Q: What are the two sequences?

A: The target is a PIN domain-containing protein from Campylobacterota, possibly just one domain of it: MMIKKLFFDANIILDMIDSDRGNVQKARELVYKALMKDIVLYTSCDILSNVYYVGRKKLEKSILVEEMLRILEIFDIVAIDKSLAYNALLENKIHLPLDFEDLLQSQCAMVSECDLIVTNDKKFAKAKVKHLSLDEALRTI

The starting design is an 83-residue minibinder: MTPAEFRESVKKNAAKVLVVLSRMREDALEAADDGPLGEALMALFLARLEEFVPSDEADMADVEEAERTGNTEAAERRRARRQ

Structure prediction before any mutation:
Amino acid sequence: MMIKKLFFDANIILDMIDSDRGNVQKARELVYKALMKDIVLYTSCDILSNVYYVGRKKLEKSILVEEMLRILEIFDIVAIDKSLAYNALLENKIHLPLDFEDLLQSQCAMVSECDLIVTNDKKFAKAKVKHLSLDEALRTI
Amino acid sequence: MTPAEFRESVKKNAAKVLVVLSRMREDALEAADDGPLGEALMALFLARLEEFVPSDEADMADVEEAERTGNTEAAERRRARRQ
């Protein structure tokens, strides 16, 4: 299968910013390899407030803002409109135990036509778009 | 992916690749006092940089490949650069 588009969940984006999480090298490797193979990288618009909120616990504002600007230089951001949010909520209504943020990101991956979602969360909400761990994605591309 | 397709992908994404390479370099520099880790990260960064910015030996491989396939324009460009 030819991989053309990858979606990164919020936690993988945080791995790129916060070295204390232990995955910075692998996340940078995946992004490097993807870009060298002309794979388009996506994440969702909702990650901006999440990344800022979490990141400010460890990083000075000026450093965090610069890191987030670098993320925007590399990734295409899927905007979340009413239709996309509505579909994520409908899915959550049917599957109440699933994480809403996972379903929202899955909707973003689906509308952007990503081939894979990259996440280390083994409990990532089941979606039509297949998900792989960071290690699995590195082996696949 | 053919070597030509690879080079085209690199040209298309060069600005983004440079952002990633810059962060890899900073990772290596931040770990410099950690001896073996700093050395490993620097080696990784240099290997990725070399892949992104080809050496004279990679240029000569392109000339040799073009000569095998009859692409004289690439061979002439590479030969001129060596002089």
């Amino acid at each position: 299968m030819m991989i053309k588009k990858l979606f990164f969940d919020a936690n993988i984006i945080l791995d790129m910013i916060d070295s204390d999480r232990g995955n910075v090298q692998k996340a940078r490797e995946l992004v490097y390899k993807a870009l060298m193979k002309d794979i388009v990288l996506y994440t969702s618009c909702d990650i901006l407030s999440n990344v800022y909120y979490v990141g400010r616990k460890k990083l000075e504002k000026s450093i965090l803002v610069e890191e987030m600007l670098r993320i925007l230089e590399i990734f295409d951001i899927v905007a979340i409109d009413k239709s996309l949010a509505y579909n994520a909520l409908l899915e959550n209504k049917i599957h109440l135990p699933l994480d809403f943020e996972d379903l929202l990101q899955s909707q973003c991956a689906m509308v952007s036509e990503c081939d894979l979602i990259v996440t280390n969360d083994k409990k990532f909400a089941k979606a039509k778009v297949k998900h792989l761990s960071l290690d699995e994605a590195l082996r696949t591309i | 992916m053919t070597p030509a397709e690879f080079r085209e992908s690199v040209k298309k994404n060069a600005a983004k690749v440079l952002v990633v390479l810059s962060r890899m370099r900073e990772d290596a520099l931040e770990a410099a006092d950690d001896g073996p880790l700093g050395e490993a990260l620097m080696a990784l960064f240099l290997a990725r940089l070399e892949e992104f910015v080809p050496s004279d030996e990679a240029d000569m491989a392109d000339v040799e490949e073009a000569e095998r396939t009859g692409n004289t324009e690439a061979a002439e460009r590479r030969r001129a650069r060596r002089q």

Every structure and binding outcome here is computed, not measured.

Q: What does the site look like?

A: It is mostly helical. The target's Y32, L35, M36 and I74 form a hydrophobic patch, bordered by the charged R28, E29, D38, E67 and R70. The binder lays its first helix across the patch, while its second reaches the target's Q25, E29, Y32 and M36. This design begins as the current lead.

Q: Would R23G/D27Q in the binder tighten or loosen its grip?

A: Loosen it sharply, the prediction says. The binder's R23 and D27 form salt bridges with the target's E67 and R28, respectively. The mutant can make neither and has no reliable placement. Glycine may also weaken the helix, but the two substitutions can't be judged separately.

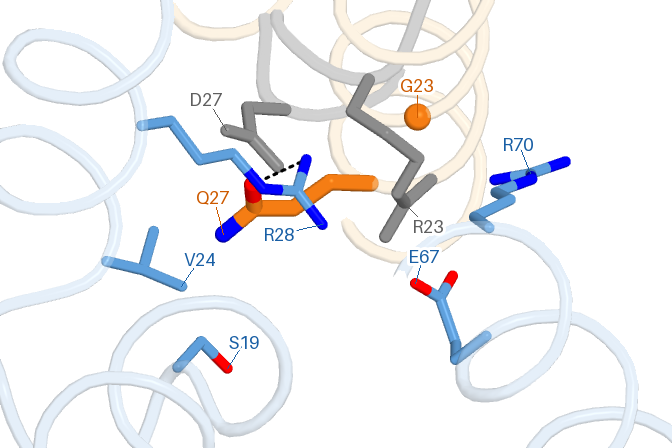
R23G/D27Q near the target's R28, E67 and R70, with old side chains gray, new ones orange and target residues blue. The close-ups each come from a single predicted structure, whose polar contacts are dashed; the discussion ignores those that don't recur across predictions.

Q: Is E51L something I'd regret ordering?

A: Probably; predicted binding gets much worse. E51, in the binder's second helix, touches and hydrogen-bonds to the target's Y32. Leucine cannot form that bond, which may be why no convincing complex emerges.

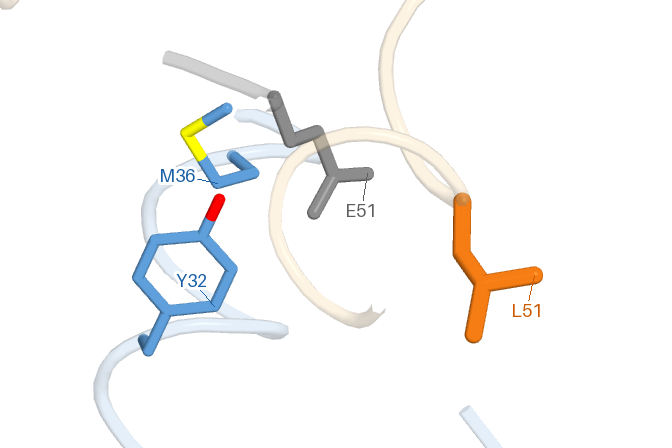
E51L laid onto the earlier design's pose, beside the target's Y32 and M36.

Q: What would you anticipate from R23Q?

A: A steep predicted decline. The binder's R23 lies against the target's like-charged R28 and R70 while pairing with E67. Glutamine removes the repulsion, but also the salt bridge and some reach, and the mutant's position becomes uncertain.

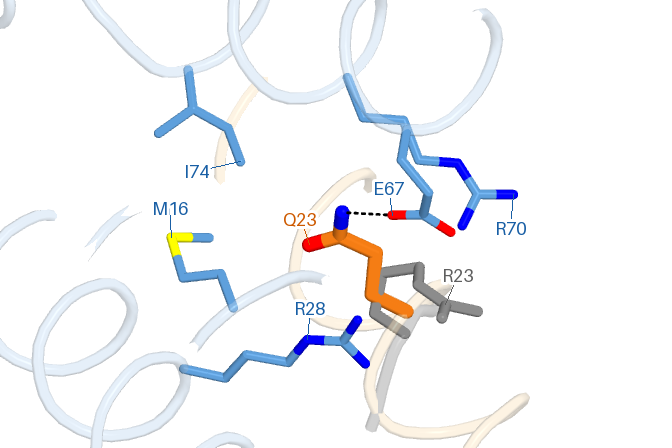
R23Q with the target's M16, R28, E67 and R70.

Q: Does K12S/V19F tighten or loosen the hold?

A: It loosens the modelled hold greatly, leaving no dependable pose. In the first helix, the binder's K12 pairs with the target's D38, and its V19 rests against the target's R70 and I74. Serine gives up the charge and phenylalanine may be too bulky; either could be responsible.

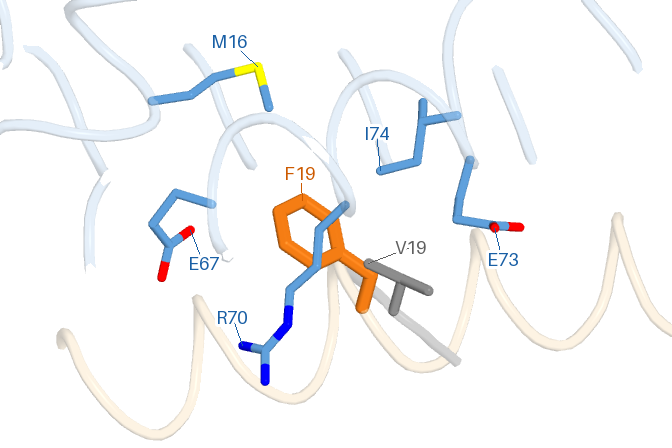
V19F among the target's R70, E73 and I74.

Q: Would I regret N13S/K16M?

A: Likely so, as computed binding falls heavily. The binder's N13 hydrogen-bonds to the target's L35 backbone and D38, while its K16 lies across the target's L35 and I74. Serine may be too short and methionine lacks the charged tip, but without a trustworthy pose I can't divide the blame.

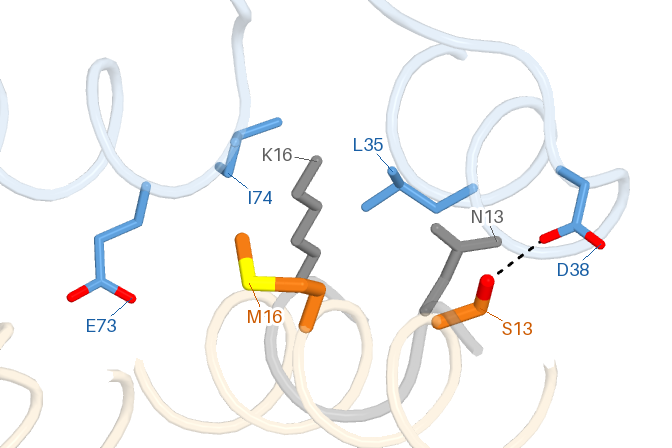
N13S/K16M near the target's L35, D38 and I74.

Q: What do you expect from V10F/K16H?

A: A large drop in predicted binding. The binder's V10 meets the target's M36, and its K16 offers a flexible chain to the target's L35 and I74. Rigid rings may fit poorly at either spot, though the mutant docks too uncertainly to show which.

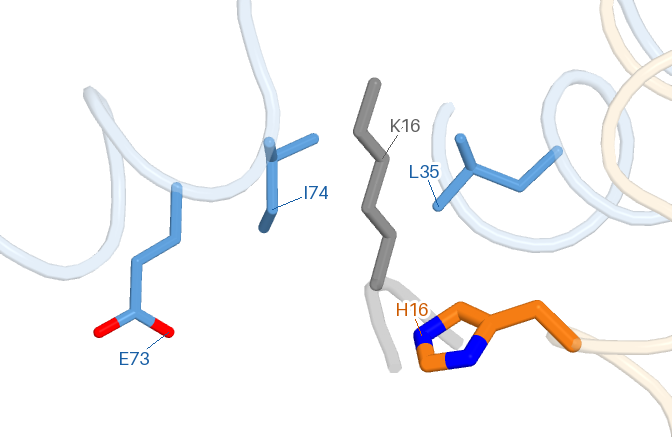
K16H laid onto the earlier design's pose, by the target's L35, E73 and I74.

Q: Is the grip tighter or looser with V17Y/E51M?

A: Far looser, by prediction, with no settled binding mode. The binder's V17 nestles among the target's Y32, L35 and M36, where tyrosine plausibly lacks room. E51M also removes the hydrogen bond to the target's Y32, so the cause is ambiguous.

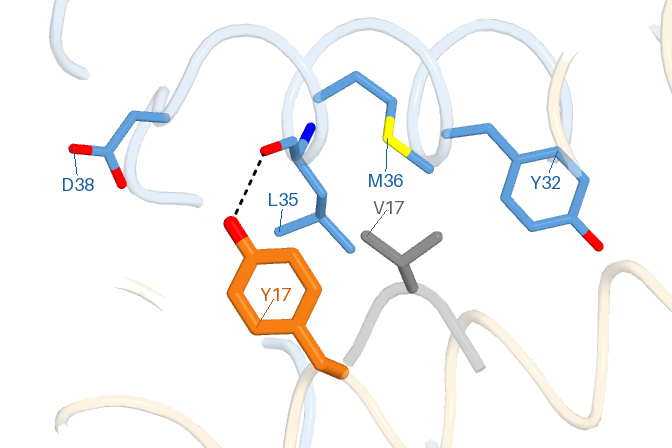
V17Y with the target's Y32, L35 and M36.

Q: Would V19A be a regrettable order?

A: Probably; expected binding is much weaker, and the complex is poorly defined. Alanine presumably cannot cover the target's I74 and the stalk of its R70 as the binder's branched valine does.

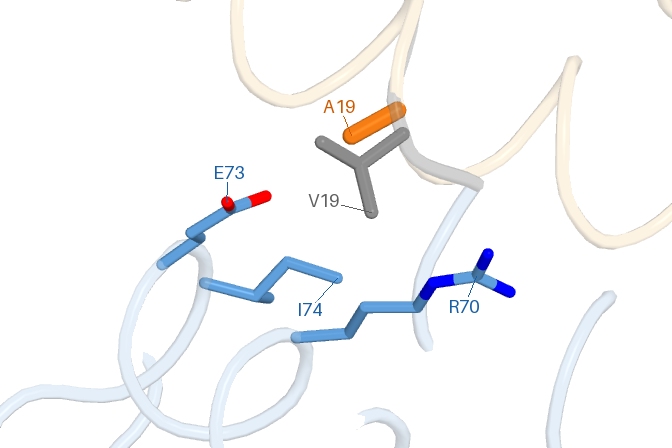
V19A facing the target's R70, E73 and I74.

Q: What outcome do you anticipate for L21F/R23Q?

A: A severe modelled decline, again without a credible pose. The binder's L21 touches the target's Y32, and its R23 pairs with the target's E67. R23Q alone already fares this badly, so we learn only that phenylalanine doesn't rescue it. None of these mutants has displaced the starting design.

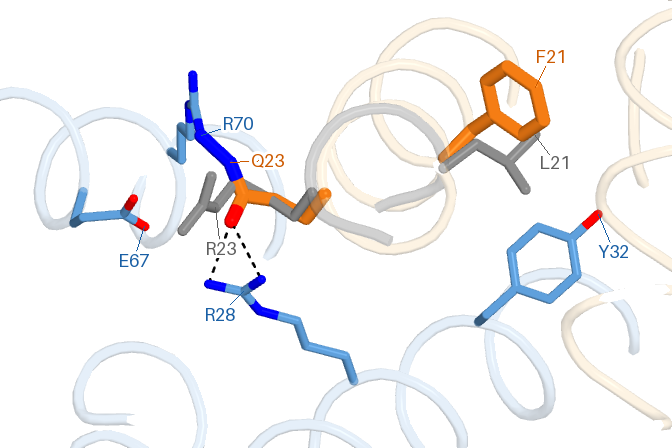
L21F/R23Q near the target's R28, Y32, E67 and R70.

Q: Would R23M tighten or loosen the grip?

A: Tighten it greatly, in the prediction. The salt bridge to the target's E67 goes, but so does the repulsion from its R28 and R70. Methionine keeps touching both arginines and reaches the target's M16, while its backbone hydrogen-bonds to that R28. The binder's V19 also gains contact with the target's E73, although its E26 now sits near the like-charged E67 of the target.

Since glutamine is neutral too, losing the charge is not enough; I infer that a long chain with plenty of nonpolar surface matters. This mutant becomes the current lead.

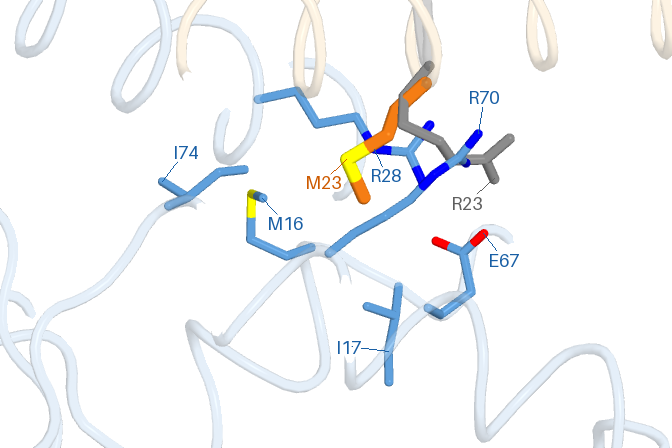
R23M among the target's M16, R28, E67 and R70.

Q: Would I regret adding V20A to that?

A: Probably; computed binding is far worse. In the current lead, the binder's V20 fits among the target's R28, V31, Y32 and I74. Alanine only grazes the patch, likely leaving a gap. The binder's D27 picks up the target's Q25, but its S9 loses backbone partners at the target's M36 and D38, and its V10 leaves that M36.

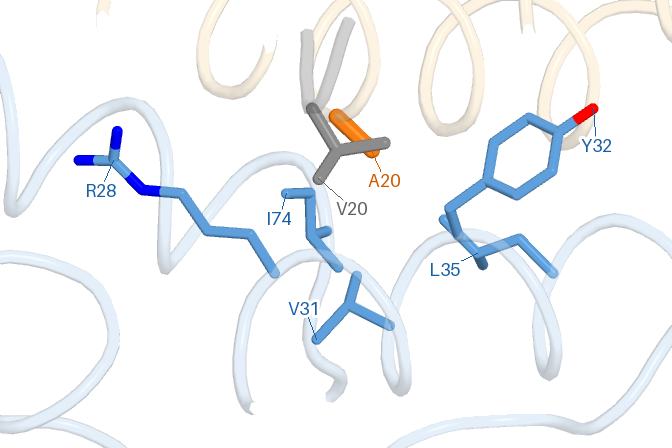
V20A with the target's R28, V31, Y32, L35 and I74.

Q: What should I anticipate from E51M on the current lead?

A: A major predicted decline, with no clear docking position. Here the binder's E51 touches the target's Y32 and M36 and hydrogen-bonds to the tyrosine. Methionine, like leucine, is a poor stand-in, which suggests that the polar bond matters.

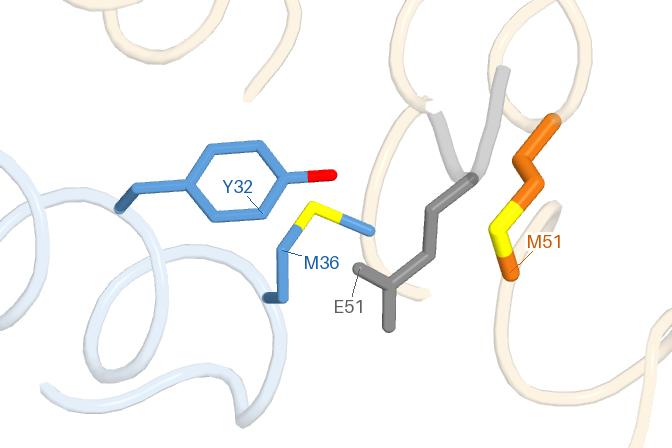
E51M beside the target's Y32 and M36.

Q: Does K16R tighten things or loosen them?

A: It loosens the predicted grip drastically, and the pose becomes unreliable. The binder's lysine lies along the target's L35 and I74. Arginine keeps the charge, so its broader tip may be the trouble, but the contacts don't establish that.

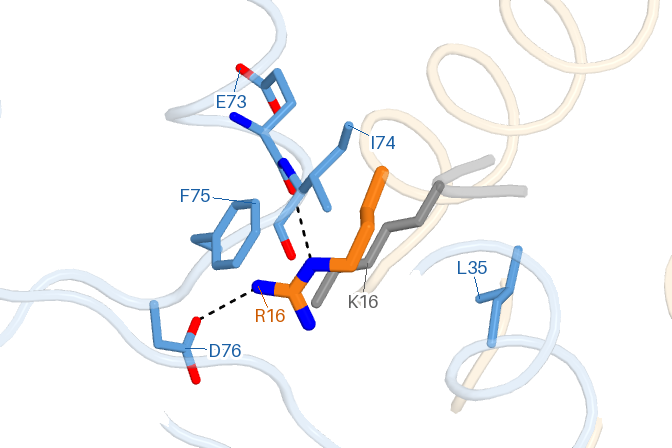
K16R near the target's L35, E73, I74 and D76.

Q: Is S22K/R48F an order I'd regret?

A: Likely, since modelled binding is much poorer. The binder's S22 only brushes the target's R70, whereas its R48 forms a salt bridge with the target's E29, lies against Y32 and hydrogen-bonds to that tyrosine through its backbone. Neither replacement keeps a consistent contact. The binder also loses its M24 contact and E51 bond with the target's Y32, and its L41 contact with the target's Q25. I suspect R48F more, but it isn't isolated.

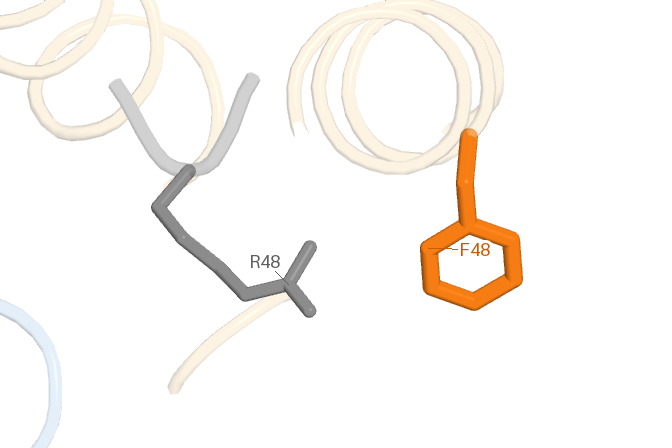
R48F with the old binder laid onto the new pose, where no target residue is close enough to be drawn.

Q: What would you expect from M23R/L41K?

A: A clear predicted improvement, making this the current lead. The binder's restored R23 regains its salt bridge to the target's E67, along with its closeness to the like-charged R28 and R70. In the second helix, L41 rested against the target's Q25, which lysine hardly reaches. The binder's M1 and F6 lose contact with the target's K37 and M36, respectively, and its S9 loses a bond to that M36's backbone.

This mutant differs from the starting design only by L41K, so that substitution accounts for the predicted gain over the start. The contacts don't explain why.

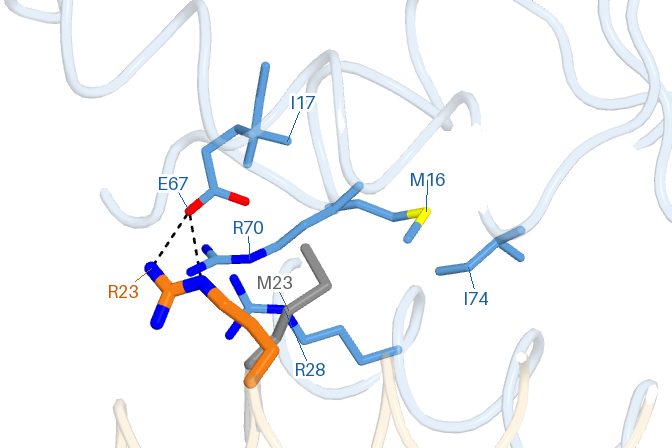
M23R with the target's M16, R28, E67 and R70.

Q: Would R79E tighten or loosen that grip?

A: Loosen it, according to the prediction, so the current lead stays. R79, in the binder's third helix, forms a salt bridge with the target's D38. Glutamate puts two negative charges together, the likely reason.

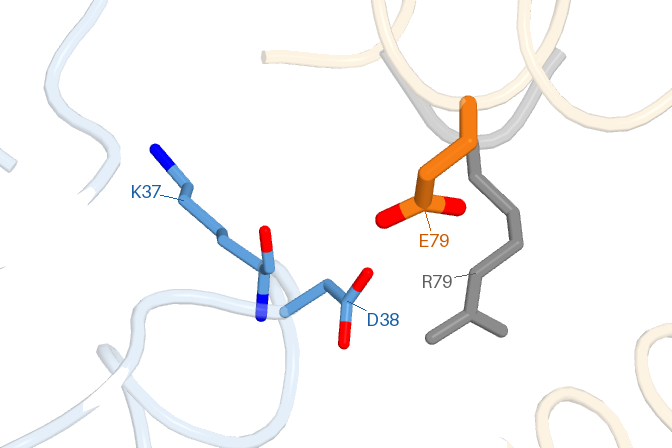
R79E near the target's K37 and D38.

Q: Which design comes out best overall?

A: The starting design with L41K, predicted to bind far better than the start, through a confidently modelled interface: MTPAEFRESVKKNAAKVLVVLSRMREDALEAADDGPLGEAKMALFLARLEEFVPSDEADMADVEEAERTGNTEAAERRRARRQ

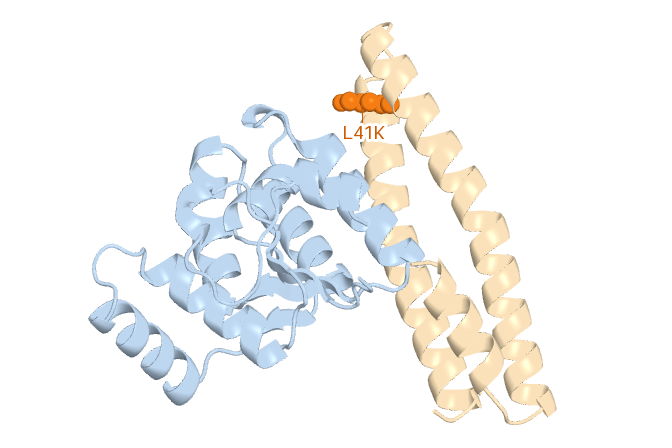
The final complex, with the target pale blue, the binder pale orange and the side chain that differs from the start as orange spheres.

Q: So what does this target want from a binder?

A: The predictions favor covering the target's Y32, L35, M36 and I74 with the binder's valines at 17, 19 and 20, supported by K16, L21 and F52. Binder position 23 suits a long side chain, arginine or methionine, and position 41 does better with lysine than leucine when R23 is present.

Around that core, the favored design has matching polar partners: binder E51 for target Y32, R48 for E29, D27 for R28, E26 for R70, R79 for D38, and N13 for the L35 backbone. Apart from E51 and R79, those rest on contacts or combined substitutions.

In the binder, the predictions argue against alanine at 19 or 20, glutamine at 23, arginine at 16, hydrophobic replacements for E51, and a negative charge at 79, facing the target's D38.